The surface that this minibinder covered on peroxisomal biogenesis factor 11 (PEX11) from Rhizoctonia solani was built mostly from helices. Aromatic and aliphatic side chains lay beside small glycines and alanines, with polar and acidic groups scattered among them.

Target sequence: MIGIEYLTLHFCHVPGLLPIIQWLSSLERSQPQTRKLLNIERLQALAMLAYYPLEHAYYLGSQSIIRISPSTSNKLVLWSCRVWAVYIVLQFEHLREDMRLLAIDERAARAARKSGEVTAEASTSRVLTKRKAALWNQVLVNLGNFPLALHWSLEKGLFGNEVWVNFFGLVAALASFKGGWAATSSP

The binder had 65 residues and three helices, and started as: SRARSAFLRALFDHFIRLLRSGESPLPPLLIRKQIRIAVKVFGDDDDLEKYDREFEAAYFEVFLR

Backbone model:
Amino acid sequence: MIGIEYLTLHFCHVPGLLPIIQWLSSLERSQPQTRKLLNIERLQALAMLAYYPLEHAYYLGSQSIIRISPSTSNKLVLWSCRVWAVYIVLQFEHLREDMRLLAIDERAARAARKSGEVTAEASTSRVLTKRKAALWNQVLVNLGNFPLALHWSLEKGLFGNEVWVNFFGLVAALASFKGGWAATSSP
Amino acid sequence: SRARSAFLRALFDHFIRLLRSGESPLPPLLIRKQIRIAVKVFGDDDDLEKYDREFEAAYFEVFLR
Repeated sequence: MIGIEYLTLHFCHVPGLLPIIQWLSSLERSQPQTRKLLNIERLQALAMLAYYPLEHAYYLGSQSIIRISPSTSNKLVLWSCRVWAVYIVLQFEHLREDMRLLAIDERAARAARKSGEVTAEASTSRVLTKRKAALWNQVLVNLGNFPLALHWSLEKGLFGNEVWVNFFGLVAALASFKGGWAATSSP
Repeated sequence: SRARSAFLRALFDHFIRLLRSGESPLPPLLIRKQIRIAVKVFGDDDDLEKYDREFEAAYFEVFLR
């Protein structure tokens, strides 16, 4: 048993905290390939730790479990979106590093083919192709989400026309759906 | 049409799977917004209330766990 121990279940009963704690435990167990990735993921986890208290306060107020003013409710949503926007910026940096590491692996695979060192060339090429497709799919999801995060992070919004909100939302949703479908169809 | 409704349902189920997995980077508040966009584009007049109720039930389950 190697992981972060959950010493206080009261803090772990809040939705979303358990997955974040599991994520942090995973980071410490099977460290990311580079120190840069490790630091990016730590910052992303911290952003989510900030996000969920804001969301939970909003939810409890919306259900009249706690008393909050409409002004406070709007601020909770606004700051949730701002924290989420920070998370997306970190996600772009994560993807940039992932693409760099992929390029290194692709060059190594090409060099191995040239020298005849690869024993399972078709399998390796297929894995790298799927990895590249998954990374570009995640770029597309975040390109749809980021304009929305900016729009919702501003009190008056970014777009004057709801069509843009629908467009970016659709781009993100369909890309996310395609990525999920592709992941389930891979043997 | 029935094809449009079936696609909307599949897309909704995908978002609910993301919500329940807890491994998605998409926060629950934002999943709700994405569902509303999908319903606006693909759904009928009655679908917004239907899918909102289903989302609230799923979110409440996740919130209590």

All structures and outcomes described here were predicted by computation, and none was measured. Each design applied one or more swaps to the parent sequence, meaning the best binder up to that point.

The first design was L29Y+F42W, both in binder helix 2. L29 had rested against target E55 and hydrogen-bonded to it through the backbone, while F42 had touched target L170. The pair was predicted to be very harmful. No reliable pose emerged, so contacts could not explain the loss, though either larger ring may have been hard to accommodate.

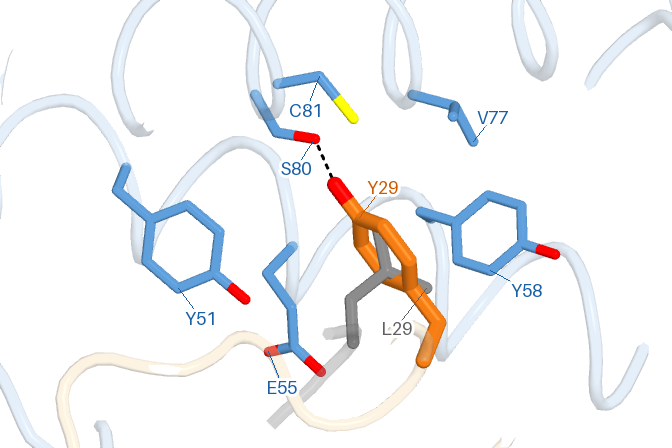
L29Y near target Y51, E55, Y58 and V77, with the old side chain gray, the new one orange and target residues blue. These views use one predicted model apiece and draw its polar contacts as dashes; the discussion ignores those that don't recur across predictions.

In A10K+Q34Y, the old alanine had lain against target F177, and the glutamine had hydrogen-bonded to target N145. This design was inferior by the score. K10 still met F177, and Y34 kept the bond while reaching target G169, A172 and A173, but binder L26 lost target W84. The added bulk may have shifted the binder, although neither swap was tested alone.

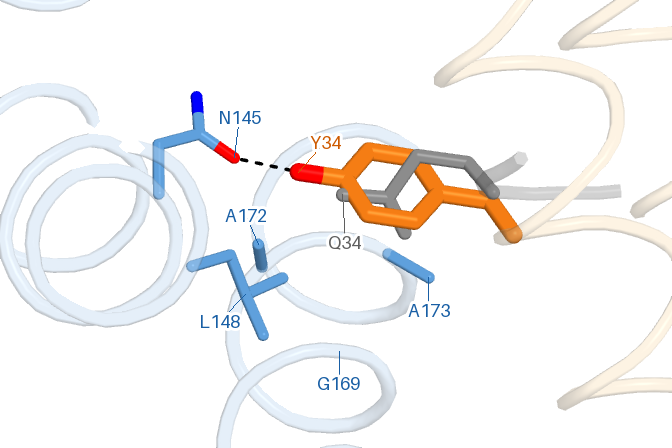
Q34Y beside target N145, G169, A172 and A173.

G22R+F63R changed a loop glycine that had grazed target P19 and a helix 3 phenylalanine nestled among target P15, H56, Y59 and L60. The result was far inferior by the score, and the binder could not be placed with confidence. Putting a charge into a largely nonpolar site was a plausible cause, as was losing the flexibility of glycine.

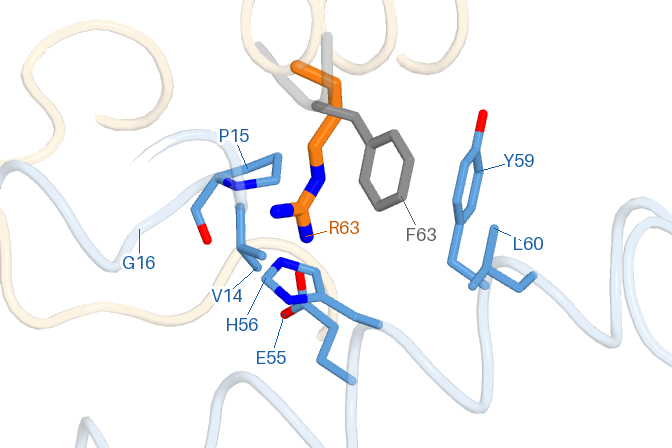
F63R, overlaid on the parent pose, among target P15, H56, Y59 and L60.

P25D replaced a loop proline that had leaned on target Y87. It was predicted to be very helpful and entered the parent sequence. D25 stayed against Y87 and added a hydrogen bond to it, while binder L11 gained contact with target A173. A carboxylate can accept a bond from a tyrosine hydroxyl, which a proline side chain cannot, and this probably contributed to the gain.

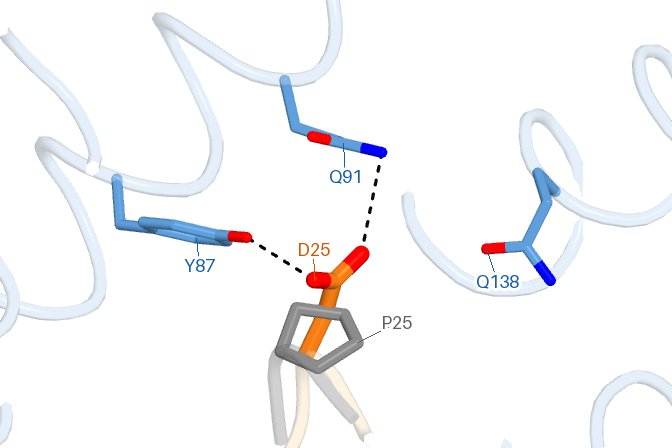
P25D with target Y87, Q91 and Q138.

Next came P28A+F60R. P28 had sat against target Y52 and E55, whereas F60 had only brushed target Y59. By the score, the design was far inferior. A28 scarcely reached the target, and binder L29 lost its backbone bond to target E55. Binder R60 and E56 formed new hydrogen bonds, but these apparently could not offset a loosened start to helix 2.

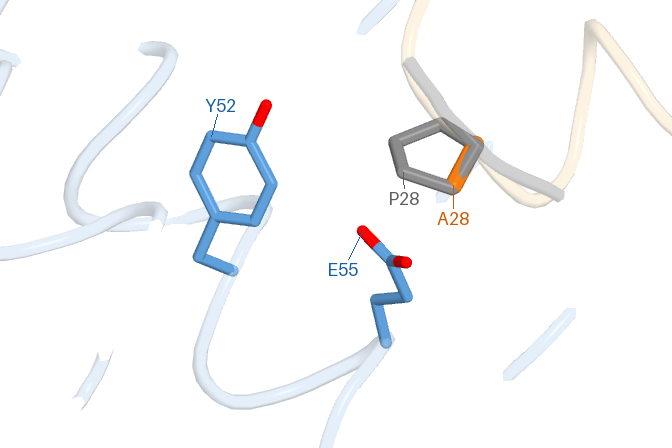
P28A next to target Y52 and E55.

R17S+I37M altered an arginine that had skimmed target G180 and an isoleucine lying on target W152 and G169. The prediction was that these swaps were very harmful. S17 had no lasting contact and M37 kept the same partners, so the contacts left the size of the loss unexplained.

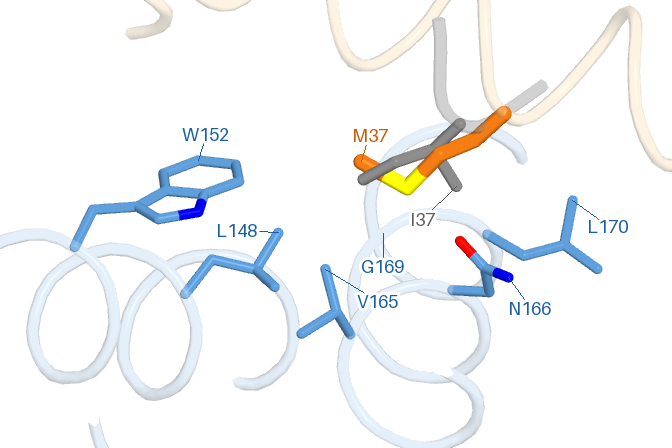
I37M among target W152, N166, G169 and L170.

P28F exchanged only the proline that had met target Y52 and E55. It was far inferior to the parent sequence by the score. F28 touched target E55 and Y59 and made a backbone hydrogen bond to E55, but no longer reached Y52. Alanine had also lost Y52, suggesting that this contact mattered.

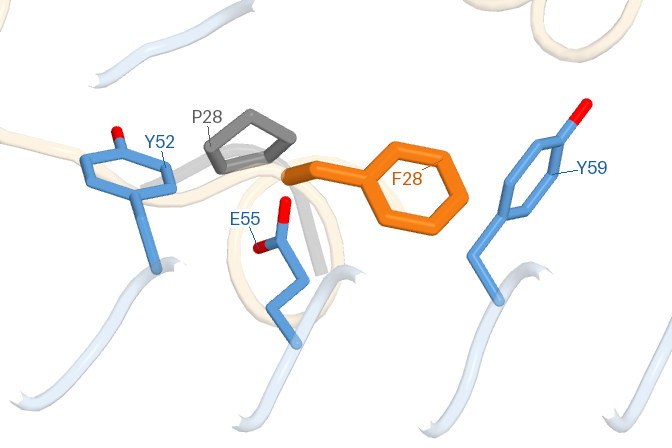
P28F with target Y52, E55 and Y59.

K33R+F60R paired a swap of the lysine lying on target W152 with another try at the phenylalanine near target Y59. Predicted to be helpful, both swaps were carried forward. R33 remained on W152, R60 hydrogen-bonded to target Q63, and binder E56 bonded to target Y59. The flat, charged end of arginine suits both aromatic rings and amide partners, so either swap could have contributed. The result also pointed to P28A as the likelier problem in the earlier pairing.

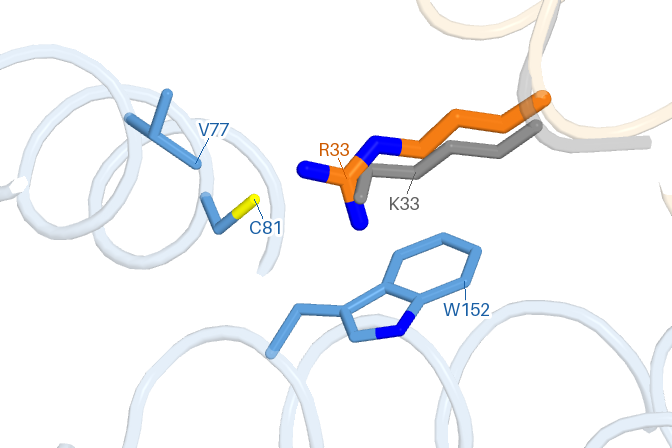
K33R near target V77, C81 and W152.

F7M+Y59Q removed two binder rings: F7 had covered target L174 and F177, and binder Y59 had touched the target's own Y59. The combination was predicted to be harmful. Q59 kept its partner, but M7 hardly reached L174, and binder P27 and P28 both lost target Y52. Despite some new contacts nearby, poorer packing in either region could have been responsible.

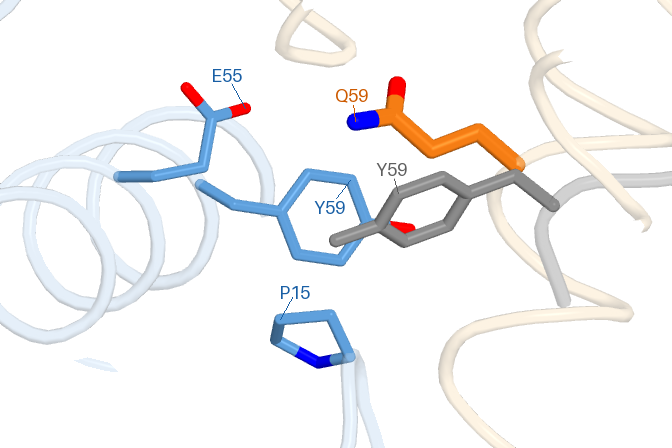
Binder swap Y59Q beside target P15, E55 and Y59.

P28D returned to the proline, which in this parent sequence rested on target Y52. The swap was predicted to be harmless but brought no gain, and it was not kept. D28 stayed against Y52 and hydrogen-bonded to it, although its charge lay close to target E55. Bonding and repulsion may have roughly cancelled.

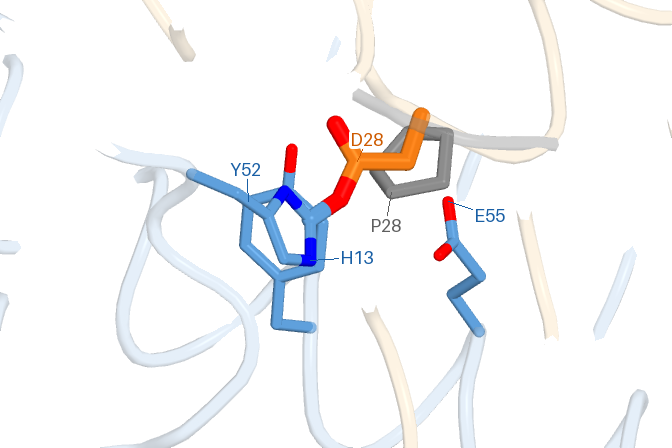
P28D with target H13, Y52 and E55.

In Q34L+K50R, the glutamine had bonded to target N145, and the lysine had made no lasting target contact. This design was superior by the score and became the parent sequence. L34 gave up the bond and settled on target G169 and A172, while R50 stayed off the interface. Such small target residues leave room for a nonpolar side chain, and leucine perhaps fitted better than tyrosine had. Q34L was thus the likelier contributor, though it was never isolated.

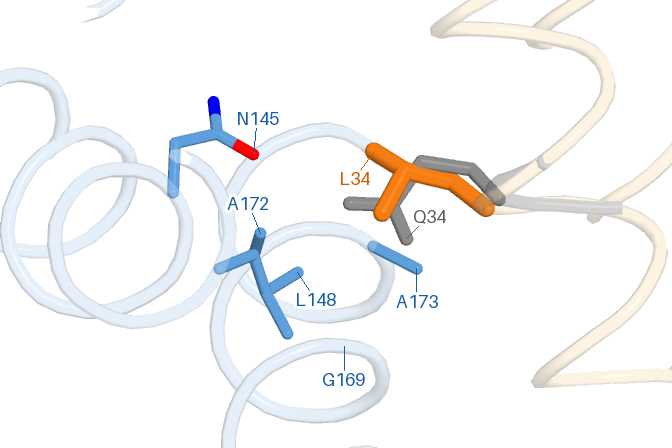
Q34L among target N145, L148, G169 and A172.

H14W replaced a histidine that had touched target S176 and F177 and hydrogen-bonded to the serine's side chain and backbone. It was predicted to be very harmful. W14 spread over target S176, F177 and G180 without those bonds. Their loss, combined with the bulk of the double ring, was a possible reason.

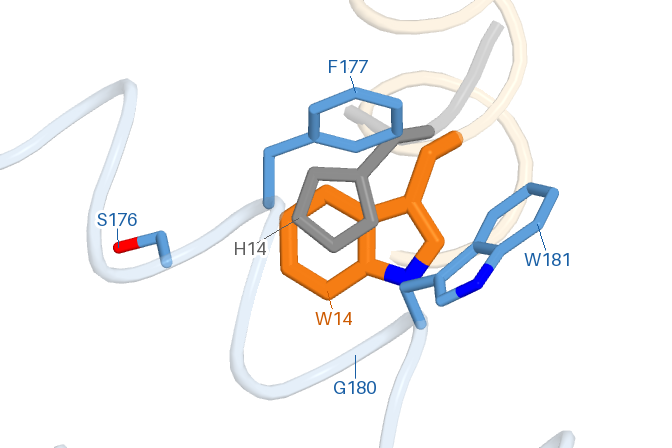
H14W near target S176, F177, G180 and W181.

H14N+A38V changed the same serine-bonded histidine, along with an alanine just within reach of target L170. By the score, this design was inferior. V38 made fuller contact with L170, but N14 touched only target F177, and binder F7 lost that ring. Asparagine may have been too short to stand in for histidine, though valine could have shared the blame.

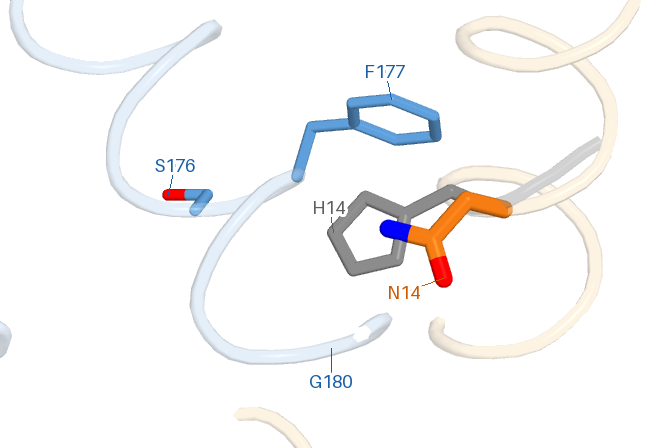
H14N beside target S176, F177 and G180.

F7L+L11I varied neighbours on helix 1, where F7 had contacted target L174 and F177, and L11 had contacted F177. The pair was predicted to be harmless, with no advantage, and the parent sequence stood. L7 only grazed F177, but I11 now met both target residues, possibly making up for the missing ring.

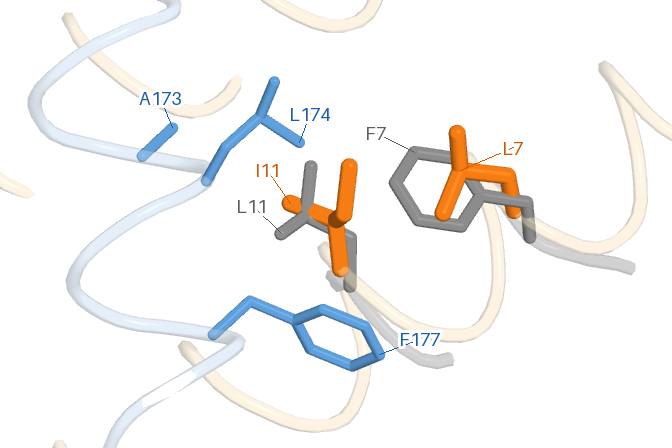
F7L and L11I with target A173, L174 and F177.

H14F+L48V swapped the histidine bonded to target S176 and a leucine with no stable target contact. The design was about level by the score and was not adopted. F14 lay across target S176, F177 and G180 without hydrogen bonds, and V48 stayed clear of the target. The histidine's bonds therefore seemed replaceable by the packing of a single ring, making size or shape the likelier trouble with tryptophan.

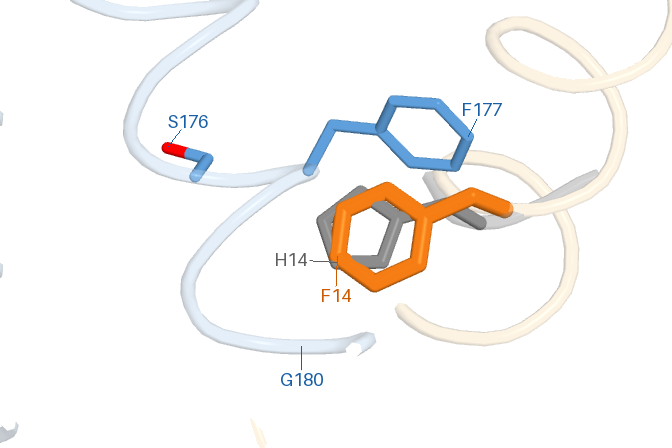
H14F next to target S176, F177 and G180.

In F15L+R33E, the phenylalanine had covered target A173 and S176, and the arginine had lain on target W152. Together the swaps were predicted to be very harmful. L15 made no lasting contact, and although E33 still touched W152, binder I37 lost it. Shorter reach at position 15 and a negative charge against an electron-rich ring were both plausible causes.

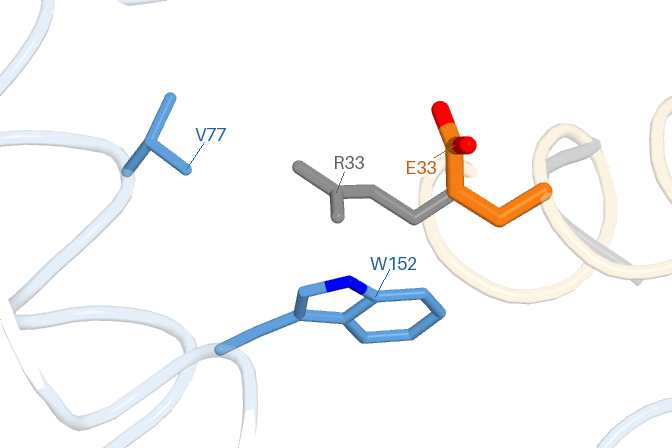
R33E near target V77 and W152.

The best design overall carried P25D+K33R+Q34L+K50R+F60R. It was far superior to the start by the score, and its interface was predicted with confidence.

Final sequence: SRARSAFLRALFDHFIRLLRSGESDLPPLLIRRLIRIAVKVFGDDDDLERYDREFEAAYREVFLR

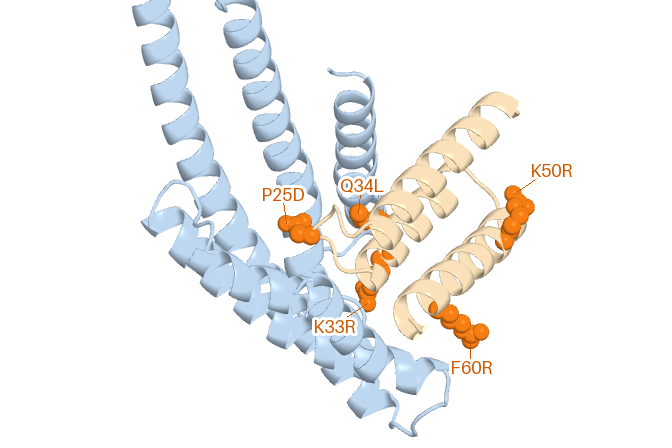
The final complex, with the target pale blue, the binder pale orange and side chains that differ from the start as orange spheres.

Against this target, the predictions favored broad nonpolar coverage supported by well-placed polar groups. On binder helix 1, that meant hydrophobic side chains at positions 7 and 11 jointly covering target L174 and F177, phenylalanine at 15, and a single ring, histidine or phenylalanine, at 14. The clearest individual gain came from aspartate at binder position 25, bonded to target Y87, while position 28 did best with proline or aspartate touching target Y52. Paired swaps supported leucine at 34 over target G169 and A172, arginine at 33 on target W152, and arginine at 60 bonded to target Q63.

The predictions disfavored phenylalanine at binder position 28 and tryptophan at 14. With less certainty, because the swaps came in pairs, they also favored keeping binder L29, I37, F42 and F63, and avoiding alanine at 28, an acid at 33, tyrosine at 34 and any uncompensated loss of packing on target F177.